# Edits to a minibinder against a bacterial avidin family protein

Target, a bacterial avidin family protein: MKCKAIACAVLVTLSAGADAASTARETITYKNERGSVLTLHFTSKDTLSGTFKTAVASKECQEAIGSERPVVGYIVKNAITISVDYPACGSVLTFIGNIEQGKAMIDTTSILAHQSTHIATQGPGARFIGHDVFKRV

Starting minibinder, 83 residues: MSAKEKLAEAIKSGRENEIEILEVDAINRTVIYRYEGEEYTLPLSEIAPSAEEAKEIMYELFHGEFPKSPKEVIEILKEKLGL

Folding the sequences together gives this model.
């Protein structure tokens, strides 16, 4: 009398450790002359992520110093833009420029827009335009 | 009246709270302000006797990516005008 107990090992061939390939290809940390720190996650997409930590701030917003803020931005070949918000300071900050020297440097124009403080006069607020260079650490 | 002279007049008259800073440009070393409904462009060369001193004034206005507040800008300009 044949007993047909075939234990079929259903081999679930799930590859163990199917690490989805990280979308971050390279992470580089930069500093500027004031010691502000920009960390960028370069990916294969036309967007980028990272953090920015200012070493300087206005008298009214000293709490911004050392705060690690998320950044948003875009990259097209060597052209780059990076934006940071500071809601508690009433400000937004953008760096726009070019990646140079094989990602060793980013040469930028910076623009900070400060919210209006003259609600009664309805002034538009102020813009601050500068030049900022980030060097790979 | 130059942008420098108009700014000094506003401050001497005790009306600095009516000055609106519109732009501080560290590349061109200019400040744009509004006063009494008019916009004035103040080149820092009007305040400083040399290009090196204009750079130093701009550095005080602009500690890099995160500049002085509009209030602080007015206080610095007032100090540089000797007022």
């Amino acid at each position: 009398m044949k007993c047909k107990a075939i234990a079929c090992a259903v081999l679930v061939t799930l590859s163990a450790g199917a690490d989805a390939a990280s979308t971050a290809r390279e992470t580089i940390t930069y500093k500027n002359e004031r010691g502000s720190v920009l960390t960028l996650h370069f990916t294969s997409k036309d967007t980028l992520s990272g953090t920015f930590k200012t070493a300087v701030a206005s008298k009214e917003c000293q709490e911004a110093i050392g705060s690690e803020r998320p950044v948003v931005g875009y990259i097209v070949k060597n052209a780059i833009t990076i934006s940071v918000d500071y809601p508690a300071c009433g400000s937004v900050l953008t760096f726009i420029g070019n990646i140079e020297q094989g990602k060793a440097m980013i040469d930028t124009t910076s623009i900070l827009a400060h919210q209006s403080t003259h609600i009664a006069t309805q002034g538009p607020g102020a813009r601050f335009i500068g030049h900022d260079v980030f060097k790979r650490v | 009246m130059s942008a420098k002279e108009k700014l000094a007049e506003a401050i001497k008259s005790g009306r600095e709270n009516e000055i609106e800073i519109l732009e501080v440009d560290a590349i061109n070393r200019t400040v744009i302000y509004r006063y009494e409904g008019e916009e004035y462009t103040l080149p820092l060369s009007e305040i400083a006797p040399s290009a090196e001193e204009a750079k130093e004034i701009m550095y005080e206005l602009f500690h890099g990516e995160f500049p002085k507040s509009p209030k602080e800008v007015i206080e610095i300009l007032k100090e540089k005008l000797g007022l």

The site combined the target's strand around R127–G130 with a neighbouring surface that included N32, R34, S36 and T54–E60. In the starting design, binder residues 22–26 formed backbone hydrogen bonds to that strand, while the binder's 62–69 loop and the following helix covered the rest. All structures and binding effects described here were computed, and none was tested experimentally.

## E23R

E23R was expected to reduce affinity. Both side chains packed against target I129, but arginine brought a positive charge near target R127, suggesting repulsion. The edit was dropped.

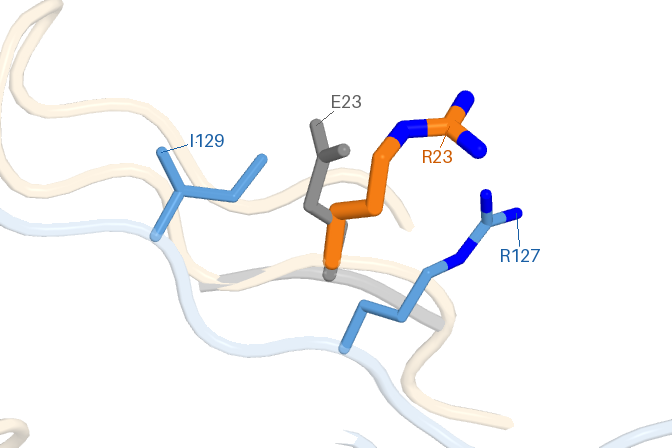
E23R beside target R127 and I129, with the old side chain gray, the new one orange and target residues blue. Throughout, dashed lines are the polar contacts of just the one model drawn; the text goes by what most predictions agree on, which may be fewer bonds.

## E20D/V24I

For E20D/V24I, predicted affinity fell. Binder position 20 remained at the fringe, near target G123, and I24 kept valine's backbone bonds to target R127 and I129. Binder V73, however, lost its packing on target F128. This variant could not separate the two edits, and neither was kept.

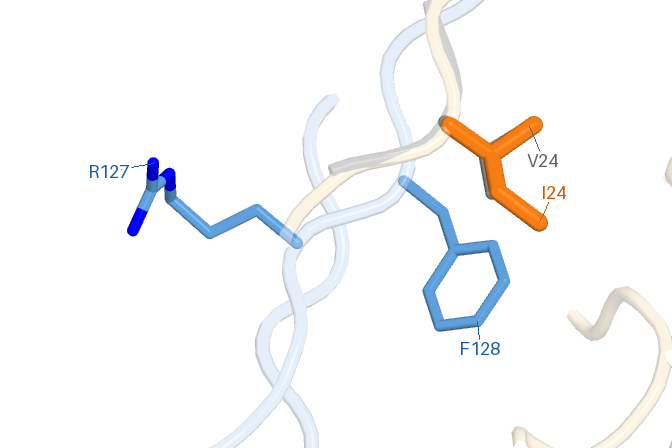
V24I with target R127 and F128.

## N17V/I19K

Together, N17V/I19K were expected to reduce affinity. Binder N17 had grazed target H118, whereas valine packed on target T121. Position 19 had no stable contact with either side chain. These contacts did not explain the decline, and the pair was discarded.

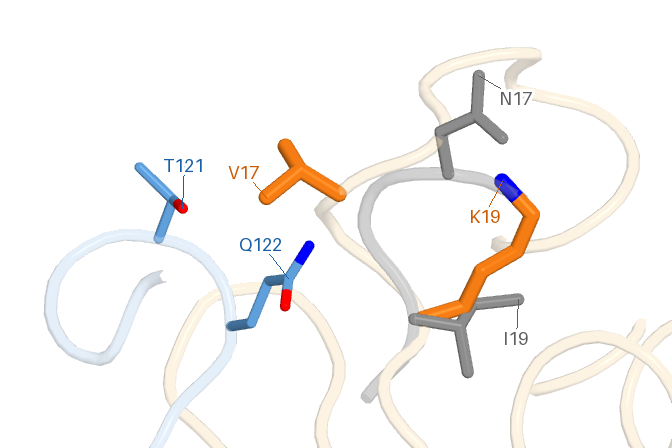
N17V/I19K near target T121 and Q122, with the old binder superposed on the new pose.

## K55M/F66K

K55M/F66K lowered the predicted affinity and was not retained. Binder position 55 made no lasting target contact. F66 had nestled among target V56, A57, A64, Y86, C89 and L112, but lysine reached only A57. Binder E65 also lost its bonds to target N32, R34 and S36. Placing a charge in a largely nonpolar pocket was the likelier cause, although it was not isolated.

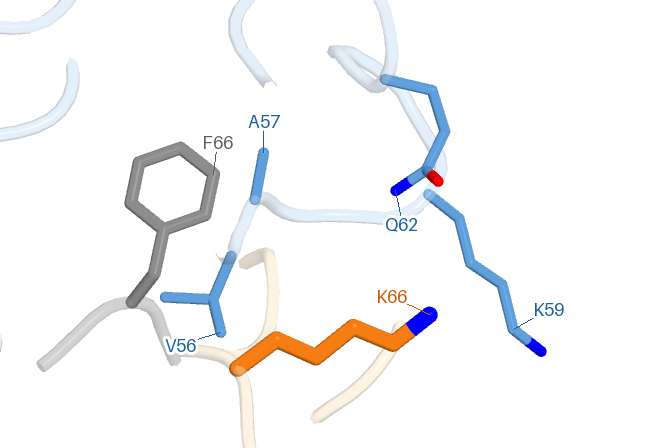
F66K with target V56, A57, K59 and Q62, with the old binder superposed on the new pose.

## V24I

Alone, V24I was expected to reduce affinity, so valine stayed. The backbone bonds and packing on target F128 persisted, but binder P70 lost target H114 and binder V73 lost F128. The extra methyl group may have nudged the helix bearing them away from the target.

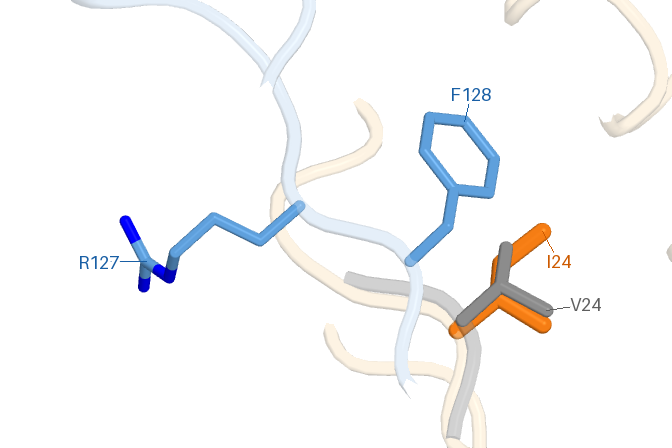
V24I beside target R127 and F128.

## K68F

K68F left the expected affinity about the same and was not adopted. Lysine and phenylalanine both only brushed target S58 and F128, so the ring apparently found little surface to bury.

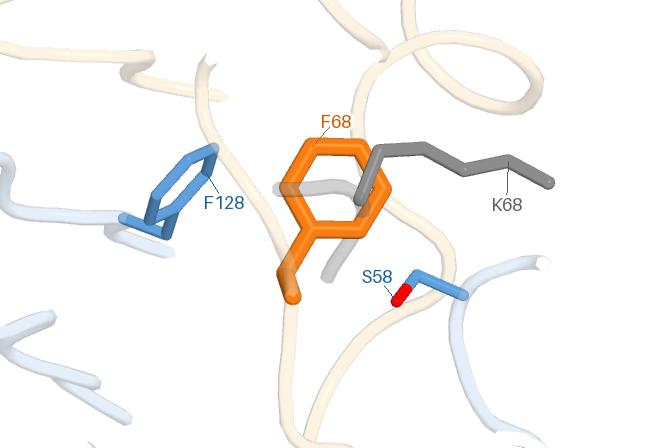
K68F near target S58 and F128, with the old binder superposed on the new pose.

## V24I/E65S

V24I/E65S was expected to reduce affinity greatly. No reliable pose emerged, so the new contacts were unknown. Binder E65 had formed hydrogen bonds to target N32, S36 and T54 and a salt bridge to target R34, a network that a short, neutral serine could hardly reproduce. Since V24I alone had done less damage, E65S probably contributed. Both were dropped.

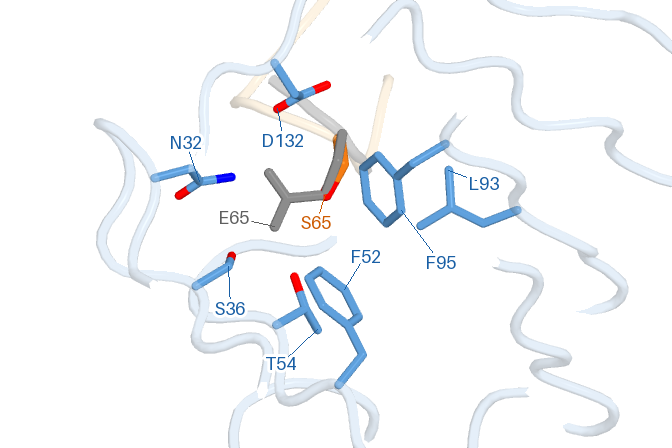
E65S with target N32, S36, F52, T54, L93, F95 and D132.

## E65Y

With E65Y, affinity was expected to fall. Tyrosine packed on target R34 and hydrogen-bonded to target D132, but gave up the salt bridge and glutamate's hydrogen bonds. This polar site appeared to prefer a carboxylate despite the nearby negative charge of D132, and glutamate remained.

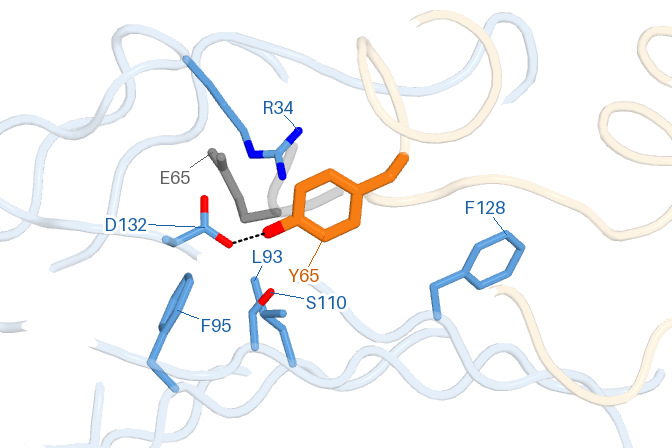
E65Y with target R34, L93, F95, S110, F128 and D132, with the old binder superposed on the new pose.

## E20D

E20D alone was expected to leave affinity essentially unchanged and was not kept. Aspartate packed on target P124, which glutamate had only skimmed, while binder P67 lost target L112. Either acid seemed acceptable, which pointed to V24I as the liability in their earlier pairing.

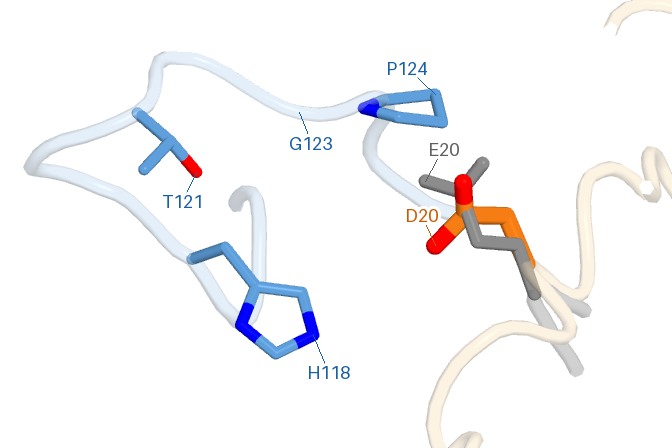
E20D near target H118, T121, G123 and P124.

## I19T

Predicted affinity hardly moved with I19T. Threonine gained a backbone hydrogen bond to target H118, where isoleucine had no stable contact. Such a peripheral bond may merely replace one to water, and the edit was set aside.

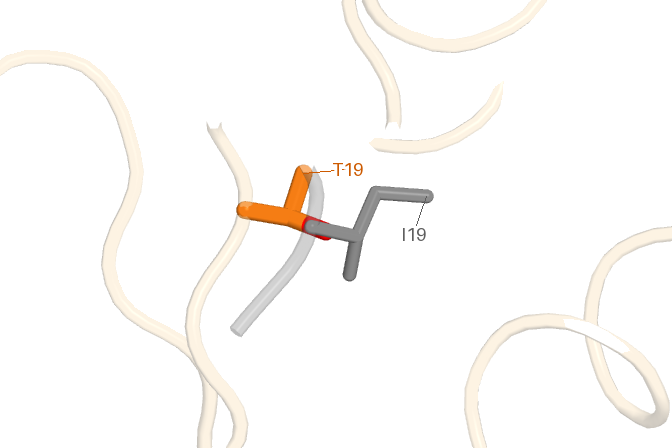
I19T, with no target residue close enough to be drawn.

## P67A

P67A was expected to enhance affinity, making this variant the best design so far. Proline had packed on target L112 and F128, while alanine lay lightly against target V56–S58. Binder E65 gained packing on target V56, and binder F66 on target T54. Removing proline's ring may have let the loop settle, although the same gains had appeared in poorer variants and could not alone explain the result.

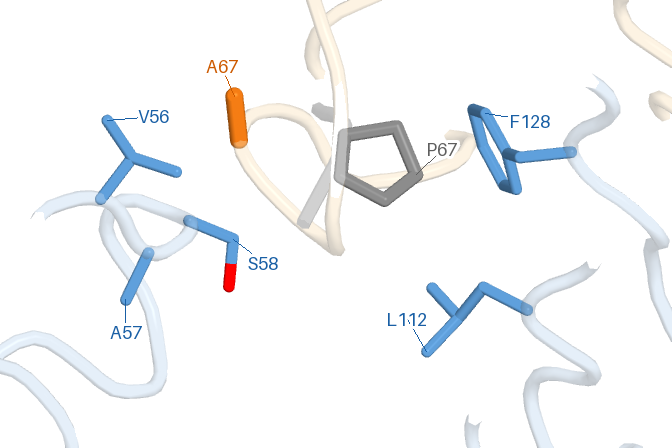
P67A with target V56, A57, S58, L112 and F128.

## E20L/F66Y

On the P67A background, E20L/F66Y was expected to reduce affinity sharply and was rejected. Leucine traded glutamate's hydrogen bond to the target G123 backbone for packing on target Q122 and G123. Tyrosine touched only target A57 and S58, losing phenylalanine's pocket contacts, including Y86 and L112, and its backbone bond to S58. The pocket may not have accommodated the hydroxyl, but either edit could have contributed.

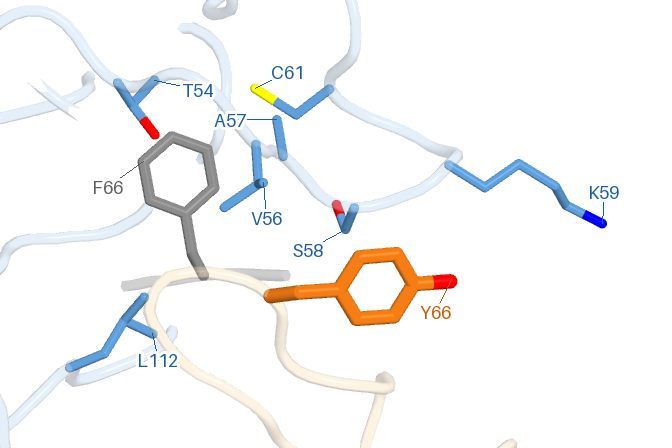
F66Y with target T54, V56, A57, S58, K59, C61 and L112.

## F62Y/E65D

The F62Y/E65D pair was expected to enhance affinity, and both edits joined P67A in the best design so far. Tyrosine preserved phenylalanine's packing on target F128 and I129. Aspartate retained the bonds to target N32, S36 and R34 but lost the hydrogen bond to T54 and packing on F52 and L93. Binder F66 now reached target L93. The shorter acid may have made room for its neighbour, though neither edit was tested alone.

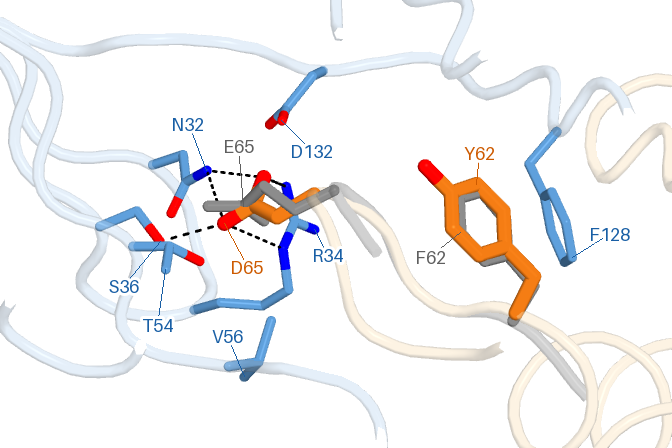
F62Y/E65D with target N32, R34, S36, T54, V56, F128 and D132.

## E20R

A large drop in affinity was predicted for E20R, which was discarded. Glutamate had only grazed target T121 and G123, whereas arginine bonded to the T121 backbone and packed on target Q122. Farther away, binder F66 lost target T54 and binder A67 lost target V56. The new contacts may have shifted the binder unfavorably, but the size of the loss was not clearly explained.

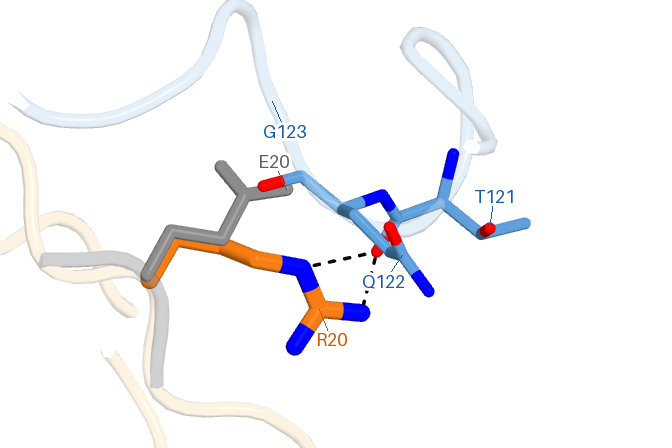
E20R near target T121, Q122 and G123.

## F66I

F66I was expected to enhance affinity and entered the best design so far. Isoleucine kept the packing on target T54, Y86 and L112 and the backbone bond to target S58. It gained target A57 while giving up F52, V84, S91 and L93. Binder D65 added packing on target F52 and T54, and binder A67 formed a backbone bond with S58. A smaller hydrophobic side chain seemed to let the whole loop fit more closely.

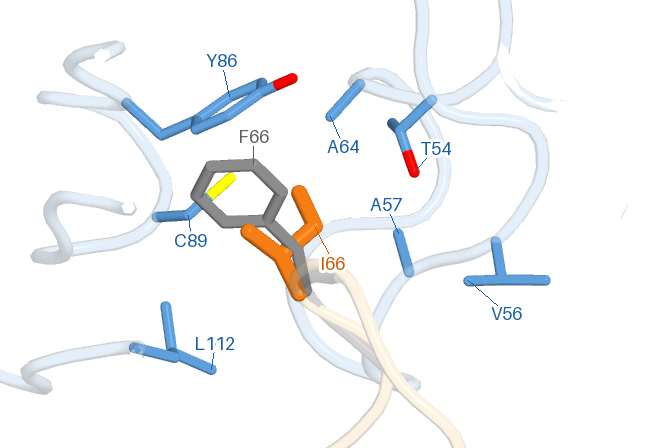
F66I with target T54, V56, A57, A64, Y86, C89 and L112.

## G64N

G64N was expected to reduce affinity substantially, so glycine stayed. Neither residue made more than slight contact with target R34. Although binder Y62 gained a hydrogen bond to target S110, binder D65, I66 and A67 lost packing on target T54, L112 and V56, respectively. Glycine may have permitted a loop shape less accessible to asparagine.

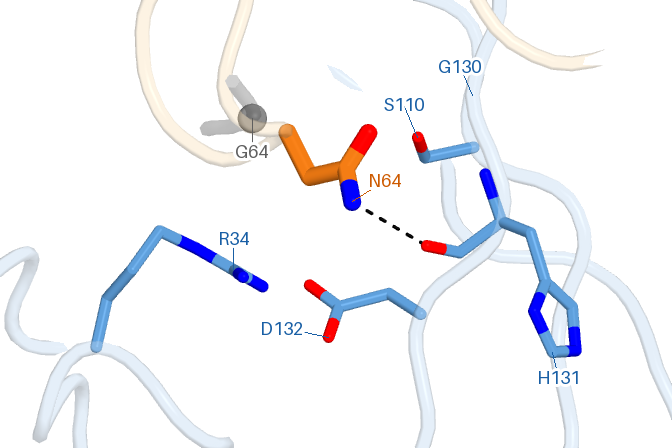
G64N with target R34, S110, G130, H131 and D132.

## D65S

Predicted affinity fell steeply with D65S, and aspartate was retained. Serine packed on target F52, L93 and F95 but lost the hydrogen bonds to target N32, S36 and T54 and the salt bridge to target R34. Binder A67 also lost its backbone bond to target S58. As with E65Y, removing the carboxylate seemed to cost more than new packing could repay.

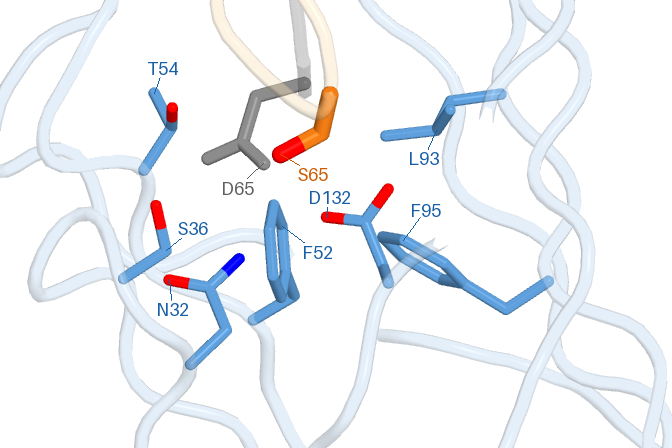
D65S with target N32, S36, F52, T54, L93, F95 and D132.

## N17Q/P70H

N17Q/P70H was expected to reduce affinity markedly and was not kept. Glutamine lost asparagine's slight contact with target H118. Binder P70 had packed on target H114, A126 and F128, but histidine only skirted target P124 and A126, and binder I66 lost target T54 and L112. Replacing the compact proline was the more plausible cause, although it was not isolated.

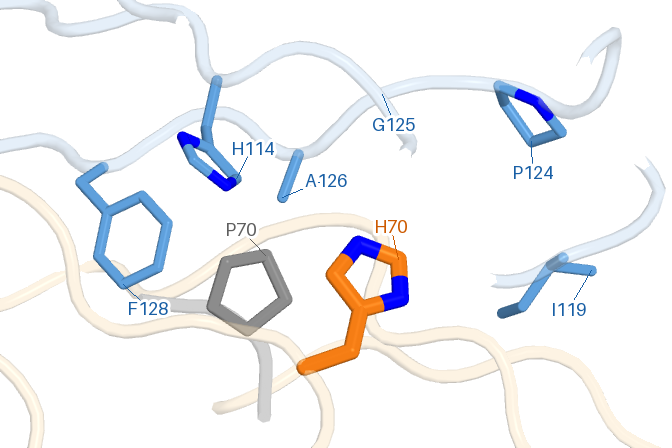
P70H with target H114, I119, P124, G125, A126 and F128.

## F62Y/E65D/F66I/P67A

The best design overall carried F62Y/E65D/F66I/P67A, all in one loop. Its interface was modelled with confidence, and its predicted affinity was far above that of the start.

Final sequence: MSAKEKLAEAIKSGRENEIEILEVDAINRTVIYRYEGEEYTLPLSEIAPSAEEAKEIMYELYHGDIAKSPKEVIEILKEKLGL

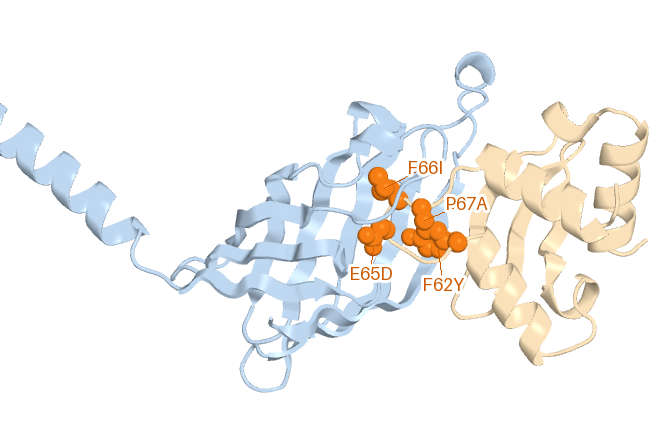
The final complex, with the target pale blue, the binder pale orange and side chains differing from the start as orange spheres.

## What the target wants from a binder

The predictions favored an acid at binder position 65, engaging target N32, R34, S36 and T54, beside a nonpolar residue at 66 against target Y86 and L112. Aspartate at 65 did best, in combination with tyrosine at 62 on target F128 and I129. With those in place, isoleucine surpassed phenylalanine at 66. Glycine at 64 and alanine at 67 suited the loop, whose backbone bonded to target S58.

Binder residues 22–26 supplied backbone pairing with target R127 and I129, with valine preferred to isoleucine at 24. Binder P70 and V73 added compact nonpolar packing on target F128.

The predictions disfavored serine or tyrosine at binder position 65, asparagine at 64, and arginine at 20 or 23. Lysine or tyrosine at 66 and histidine at 70 also looked unfavorable, though only in paired edits. Overall, the models favored a loop that fitted closely as a whole over extra contacts at the rim.